Side-chain recognition between a nanobody and an Imm8 family immunity protein

A site made largely of loop poses a particular chemical problem, because its exposed backbone needs polar partners while the hydrocarbon side chains beside it favor burial. The target here, an Imm8 family immunity protein from an unclassified Bartonella, presented such a loop between a helix and a strand. The binder was a nanobody of 112 residues. All structures and outcomes below were computed, so they describe predicted binding and nothing measured.

Target sequence: MPKKYTKLISKQLEIKGFHCSDIDNIEKWKPLDNCVFYSLDMYIGYRGEDGSDIYSVMIATREGIAQLKHNNLNRPYKIILIEKYSWQKVKDIIQNILSNAKQIISQIDAQLYLCQYFSWEYEGMINR

Starting nanobody: EVQLVESGGGLVQAGGSLRLSCVASGIDSGLDLMAWYRQPPGNERDWVATILDDDTSYADSVKGRFTVSRDNAKNTLYLQMNSLEPEDTATYYCWDFLGGIWGQGTLVTVSS

Co-folded model of the target and the binder:
Amino acid sequence: MPKKYTKLISKQLEIKGFHCSDIDNIEKWKPLDNCVFYSLDMYIGYRGEDGSDIYSVMIATREGIAQLKHNNLNRPYKIILIEKYSWQKVKDIIQNILSNAKQIISQIDAQLYLCQYFSWEYEGMINR
Amino acid sequence: EVQLVESGGGLVQAGGSLRLSCVASGIDSGLDLMAWYRQPPGNERDWVATILDDDTSYADSVKGRFTVSRDNAKNTLYLQMNSLEPEDTATYYCWDFLGGIWGQGTLVTVSS
Repeated sequence: MPKKYTKLISKQLEIKGFHCSDIDNIEKWKPLDNCVFYSLDMYIGYRGEDGSDIYSVMIATREGIAQLKHNNLNRPYKIILIEKYSWQKVKDIIQNILSNAKQIISQIDAQLYLCQYFSWEYEGMINR
Repeated sequence: EVQLVESGGGLVQAGGSLRLSCVASGIDSGLDLMAWYRQPPGNERDWVATILDDDTSYADSVKGRFTVSRDNAKNTLYLQMNSLEPEDTATYYCWDFLGGIWGQGTLVTVSS
């Protein structure tokens, strides 16, 4: 059967890398206790393509949040709350968020979806 | 899905009081880590107050005049605003750090 129009193909989101400014080698880091609070940078792009944008999210446990002083929460941080910290749990949560993205056809679709969960590095520039 | 709805805004004279409400729906864990923001006309959203469990913190401009509280049985966050000044005129928003969402806002207008 002949096709007379271009079929739009949904893209799959993929983590290209992780970085934490405050913690060297975040993927192998093991805290001394369950008091955790750090900003995680994620390089997110499309499976099979080069390039990525930077998104960030705060990774925290209740014990880590309880150790915070005064004004650490005076900005609208997005927080992933983990009951018992492990890097594998962080990865599993983030991967589940990405895998639940459906019908990502354009860069705007990806940005709208990801900004529900993460802070995008250029978020303020687009809204201005 | 998580949704926040603010209410209780209105017109009030300087020196007056208002209590704002933020009703959350679709939240399983309650309102443990929440904040109030406000957006004055033509300006950016400014932080007002944060509640973390039983601990509260306030912006200097509202300290002593505003009190944040919550009722977990009603899934409602409150902002009690006393000694209101014209500079408090803004749309007030609640923020859920864990859900990463804003409410639609409620307008507070403080007249001289």

Residues are numbered sequentially along each chain, without an antibody numbering scheme. At the start, the nanobody's Asp32 and Asp53 formed salt bridges with Arg62 of the target helix, and its Leu33 and Leu52 lay against Ile65. Framework residues met the target loop around Asn74 to Pro76, while CDR3 ran along Tyr77 to Leu81. Each design was made from, and compared with, the best so far, called the template.

The first design combined S57D in CDR2 with F97Y in CDR3 and ranked better, becoming the template. Ser57 had only grazed the target's His70, whereas Asp57 rested against it and hydrogen-bonded to its backbone. Tyr97 kept the phenylalanine's contacts with target Leu73, Pro76, Tyr77 and Ile79, including a backbone pairing with Ile79, and added a hydrogen bond to the Leu73 backbone. The binder's Tyr37 and Thr50 each lost a hydrogen bond to the loop. Neither replacement could be credited alone.

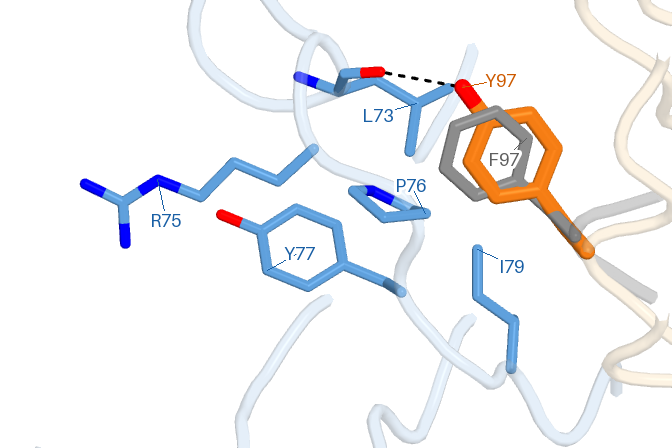
F97Y beside target Leu73, Pro76, Tyr77 and Ile79, with the old side chain gray, the new one orange and the target's residues blue. Dashes in these pictures mark polar contacts in a single prediction; the discussion ignores those that don't recur across predictions.

With Y97W, the design fell far behind in the prediction. Tryptophan touched the same target residues but lacked the hydrogen bond to Leu73. The binder's Tyr37 and Trp47 changed loop partners, and Asp57 lost its bond to the target's His70, suggesting that the larger ring fitted only by disturbing its surroundings.

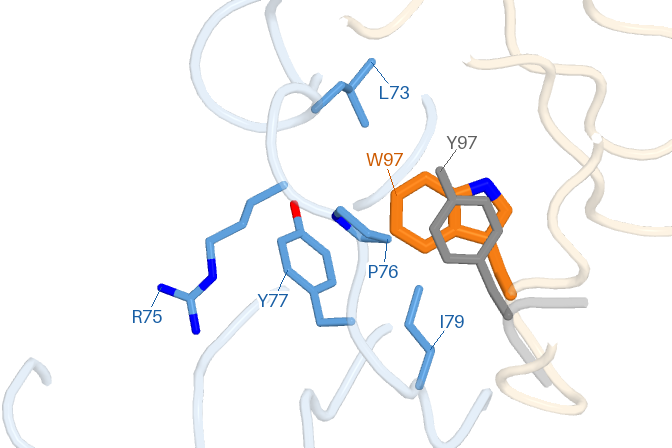
Y97W among target Leu73, Pro76, Tyr77 and Ile79.

Pairing D57Y with G100E in CDR3 ranked far worse. In the template, Asp57 had bonded to the target's His70 and Gly100 had just reached its Lys78. The new complex could not be placed with confidence, so contacts could not show which replacement was responsible.

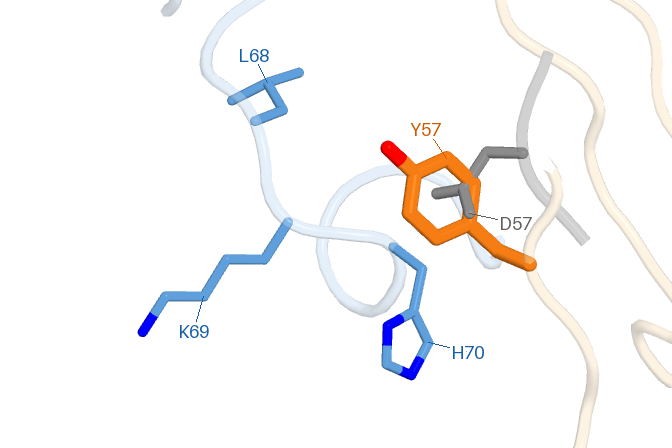
D57Y near target Leu68, Lys69 and His70.

D53R, in CDR2, was predicted to weaken binding. The salt bridge to the target's Arg62 disappeared, and the new arginine instead lay on Ala66 and hydrogen-bonded to the backbone of Ile65 and Ala66. The binder's Thr50 regained a bond to the loop, but Trp95 lost its hold on target Tyr77. The new bonds apparently did not repay the loss of a complementary charge.

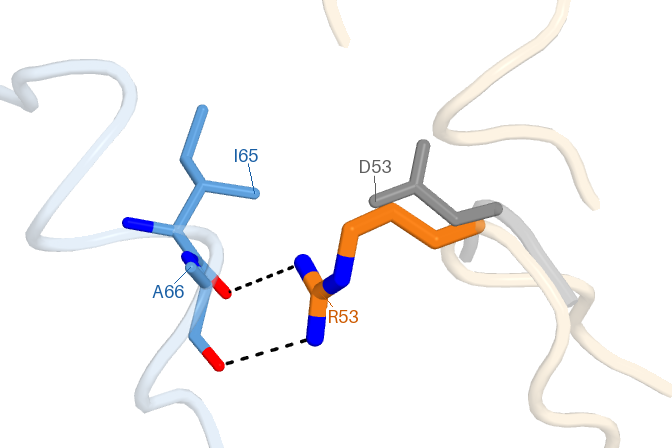
D53R by target Ile65 and Ala66, with the old binder laid onto the new pose.

A design carrying D57S and Y97D ranked far lower and gave no reliable pose. It removed both the aspartate that bonded to the target's His70 and the ring that lay across Leu73 and Pro76. Serine had served at position 57 in the starting nanobody, so suspicion fell on the carboxylate introduced into largely nonpolar surroundings at 97, although the two were not separated.

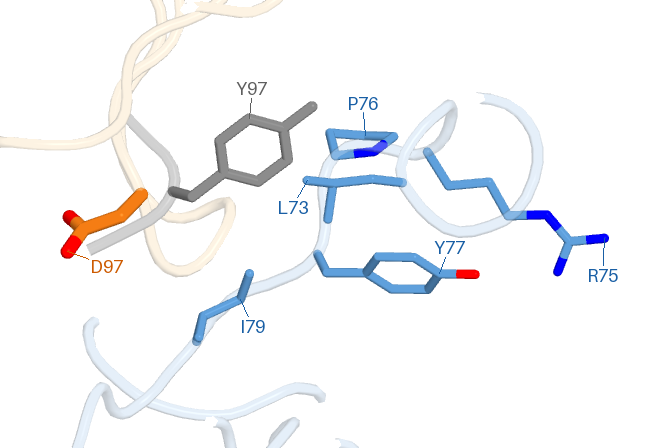
Y97D near target Leu73, Pro76, Tyr77 and Ile79, with the variant laid onto the earlier design's pose.

Y97L together with L98I also came out far behind, again with an uncertain pose. Leucine could offer neither the flat face nor the hydroxyl of Tyr97. Isoleucine brought a branch close to the backbone where Leu98 had covered the target's Ile79 and Leu81. Either change might have spoiled the fit of CDR3.

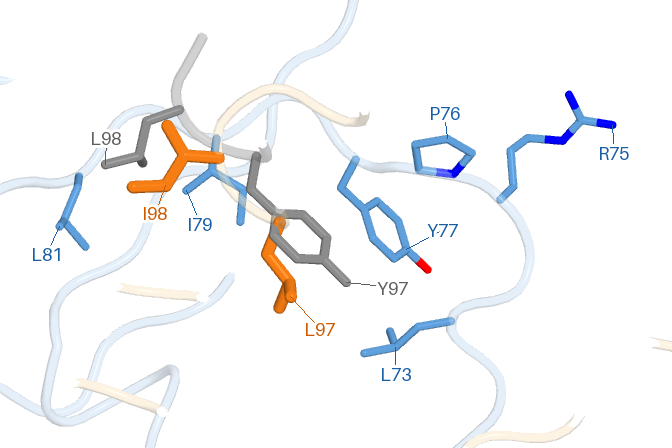
Y97L and L98I beside target Leu73, Pro76, Tyr77, Ile79 and Leu81.

D57W left the ranking about level, and Asp57 was retained. In place of the aspartate's bond to His70, the indole spread over target Ile65, Ala66, His70 and Leu73 and hydrogen-bonded to the Leu68 backbone. The binder's Leu33 reached target Ile79, while Tyr97 lost touch with Pro76. Broad packing with a different hydrogen bond thus seemed able to substitute for a compact polar contact.

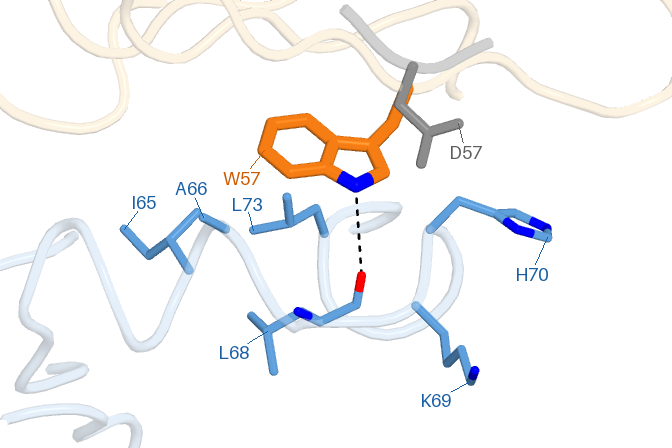
D57W among target Ile65, Ala66, Leu68, His70 and Leu73.

Predicted affinity was lower for the combination of D53E and D57N. Glu53 kept the charge but not the salt bridge to the target's Arg62, and Asn57 kept the shape but not the bond to His70. Neither made a lasting contact. Chemically conservative replacements had undone both interactions, though their separate costs were unknown.

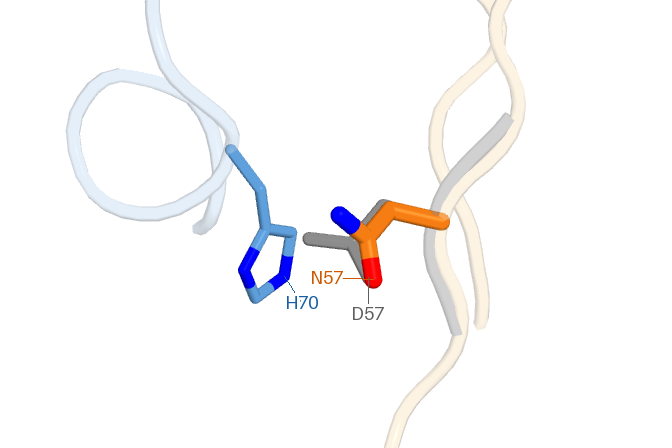
D57N near target His70, with the old binder laid onto the new pose.

D32N, in CDR1, ranked about the same as the template and was not kept. The neutral amide gave up the salt bridge and only brushed the target's Arg62. This ion pair appeared dispensable, perhaps because the binder's Asp53 remained to partner the same arginine.

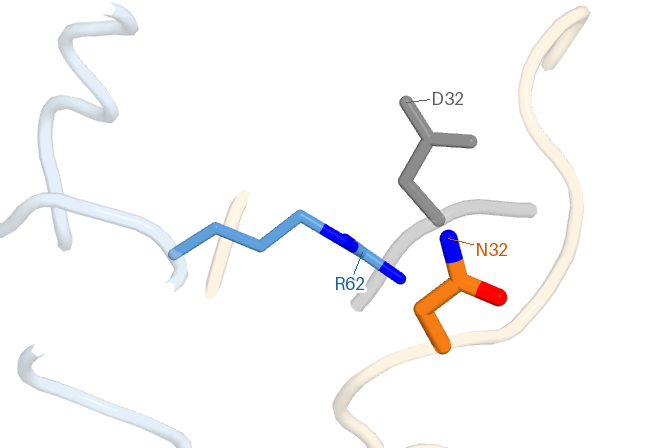
D32N next to target Arg62.

L52F, in CDR2, came out far ahead in the prediction and became the new template. Leucine had touched only Ile65 of the target helix, whereas the phenyl ring covered Arg62, Ile65 and Ala66. Nearby, the binder's Asp57 exchanged its bond to the His70 backbone for one to the Asn71 backbone, Asp60 bonded to His70, and Trp47 reached Asn71. The broad ring probably seated the nanobody better on the helix and so helped its contacts with the adjoining loop.

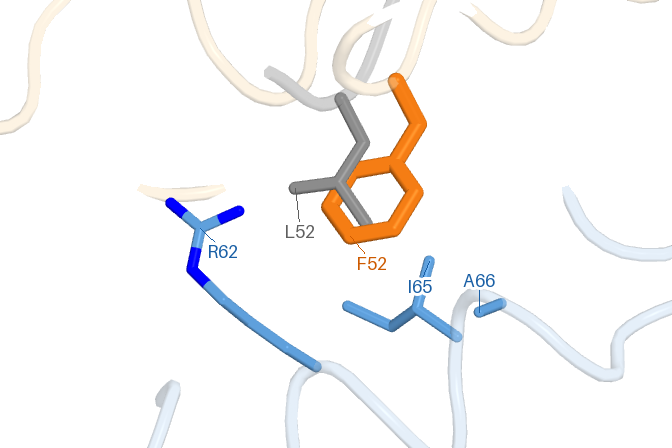
L52F against target Arg62, Ile65 and Ala66.

The design with G100A ranked worse. Glycine had lain at the edge of contact with the target's Lys78 and Gln116, and the added methyl group settled against Lys78. However, the binder's Asp60 lost its bond to His70, and Trp95 no longer packed against Tyr77. Even a small side chain here may have shifted CDR3 unfavorably.

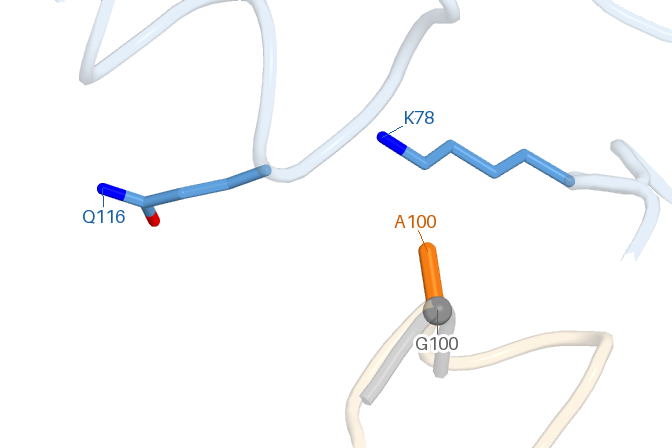
G100A near target Lys78 and Gln116.

D57A was predicted to weaken binding greatly. Asp57 had been hydrogen-bonding to the target's His70 and the Asn71 backbone, whereas alanine scarcely reached His70. The binder's Asp60, Trp47 and Tyr37 also lost loop contacts, although Thr50 gained one. A methyl group seemingly supplied neither the polar bonds of aspartate nor the surface of tryptophan.

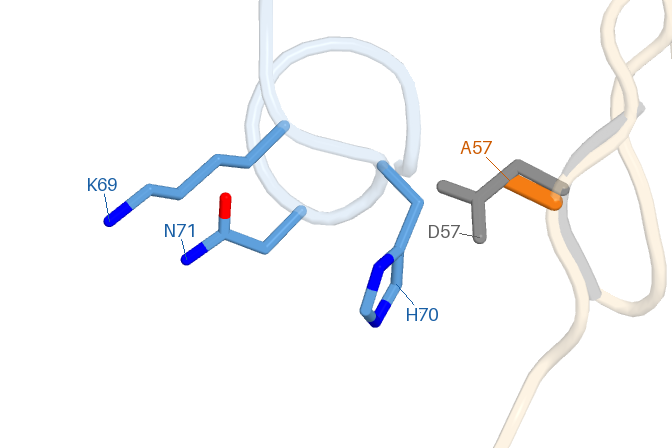
D57A beside target Lys69, His70 and Asn71.

G30S, in CDR1, made no real difference to the ranking and was set aside. Neither glycine nor serine made a persistent contact with the target, so the added hydroxyl had nothing there to recognize.

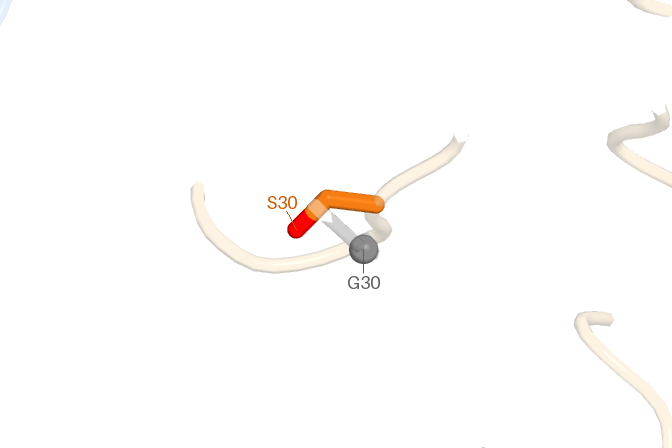
G30S, with no target residue close enough to be drawn.

With W95T in CDR3, the design ranked far lower. Trp95 had lain along the target's Pro76, Tyr77 and Lys78 and hydrogen-bonded to the Tyr77 backbone. No dependable pose emerged for the variant, and threonine was presumably too short to replace either the indole's surface or its bond.

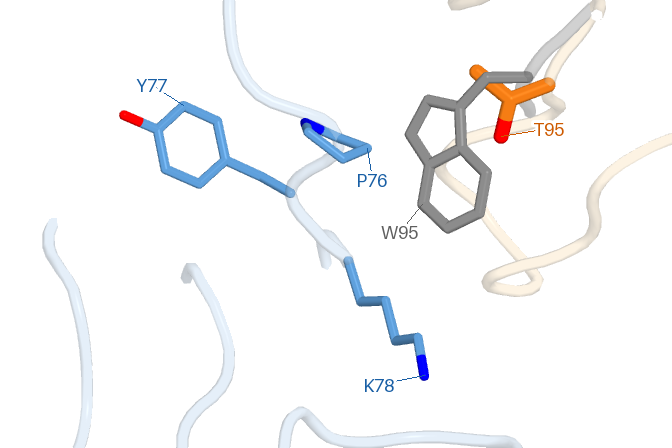
W95T near target Pro76, Tyr77 and Lys78, with the variant laid onto the earlier design's pose.

F52L combined with G100N came out behind the template. Contact at position 52 shrank back to the target's Ile65 alone, while Asn100 met Lys78 and bonded to the Gln116 backbone. The binder's Asp60 and Trp95 lost the same contacts as with G100A. The earlier comparison of leucine and phenylalanine made the missing ring a likely cause, leaving the asparagine's own effect unclear.

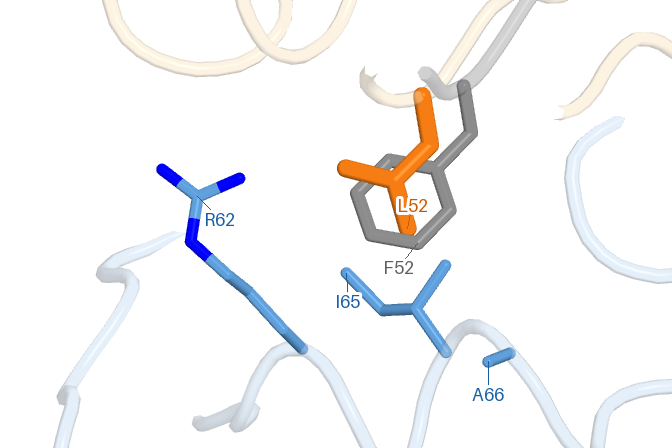
F52L against target Arg62, Ile65 and Ala66.

Predicted affinity was much lower with Y97V, and the complex had no well-defined pose. A short, branched side chain was unlikely to span the target's Leu73, Pro76, Tyr77 and Ile79 as tyrosine had, and it could not donate the hydrogen bond to Leu73. Since tryptophan had also fared poorly, the site seemed to select a ring of particular size.

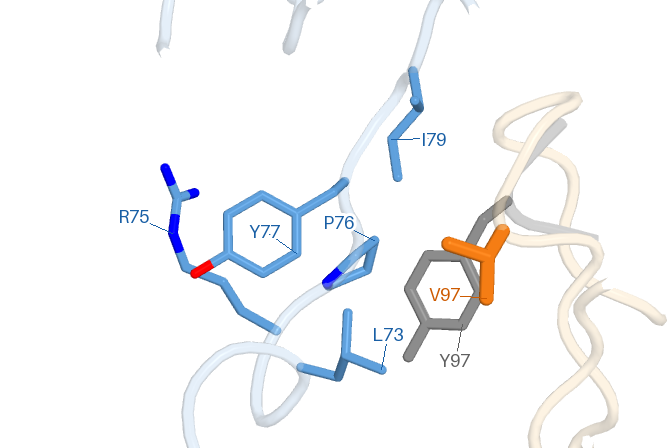
Y97V among target Leu73, Pro76, Tyr77 and Ile79.

D32F ranked roughly even with the template, which was left unchanged. The ring forfeited the salt bridge but stayed against the target's Arg62 and extended to Leu81. Like the asparagine before it, it indicated a position tolerant of quite different chemistry.

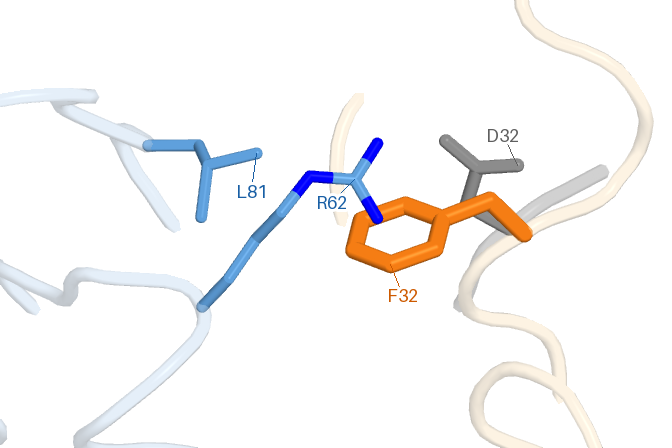
D32F with target Arg62 and Leu81.

G30S joined with G99Q in CDR3 likewise left predicted binding essentially unchanged and was not carried forward. Ser30 again stayed clear of the target. Gly99 had skimmed the target's Gln116, and glutamine found no stable partner in its place.

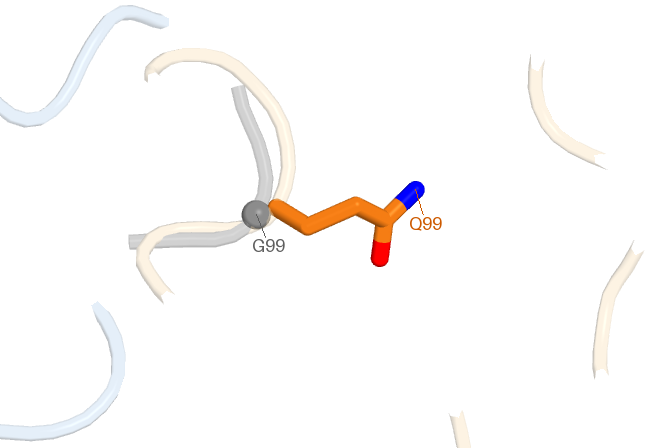
G99Q, with no target residue near enough to be drawn.

F52I ranked far worse. Isoleucine touched the target's Ile65 and Leu73 but left Arg62 and Ala66, which the ring had covered. The binder's Asp57 and Trp47 lost contacts with His70, and Tyr37 with Asn74, while Thr50 gained a bond to Leu73. As with leucine, hydrophobicity without the ring's breadth appeared insufficient.

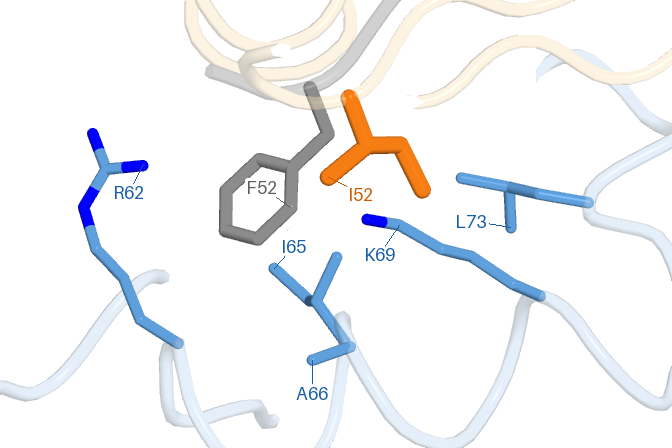
F52I among target Arg62, Ile65, Ala66 and Leu73.

The best design overall carried L52F, S57D and F97Y. It ranked far better than the starting nanobody, and its interface was predicted with confidence.

Final nanobody: EVQLVESGGGLVQAGGSLRLSCVASGIDSGLDLMAWYRQPPGNERDWVATIFDDDTDYADSVKGRFTVSRDNAKNTLYLQMNSLEPEDTATYYCWDYLGGIWGQGTLVTVSS

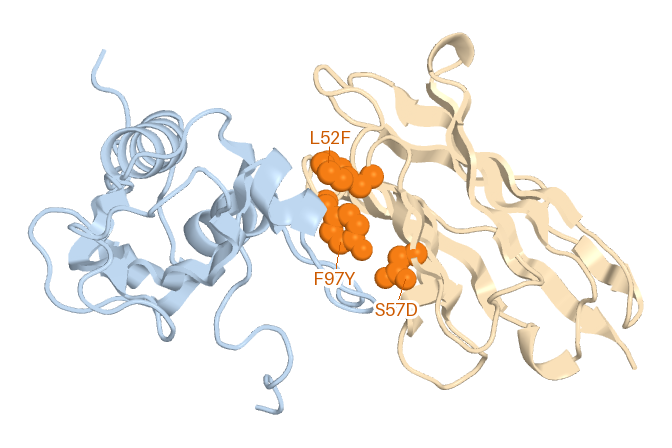
The whole final complex, with the target pale blue, the binder pale orange and side chains that differ from the start shown as orange spheres.

The predictions favored a binder that set aromatic side chains on both the helix and the loop-to-strand segment. Phenylalanine at 52 covered the target's Arg62, Ile65 and Ala66 better than leucine or isoleucine. Tryptophan at 95 and tyrosine at 97 combined packing around the target's Pro76 with hydrogen bonds to its backbone, while Leu98 covered Ile79 and Leu81. Among the polar contacts, the predictions favored aspartate at 53 opposite Arg62 and aspartate at 57 beside His70, although tryptophan did about as well at 57 in the one setting tried.

They disfavored a positive charge at 53, alanine at 57, threonine at 95, and either a larger ring or a small nonaromatic side chain at 97. Glycine was the safest choice at 100, while positions 30, 32 and 99 were indifferent to the replacements tried. Added contacts alone did not ensure a better rank, and the predictions favored side chains that fitted their own patch while preserving the binder's hold on the target loop.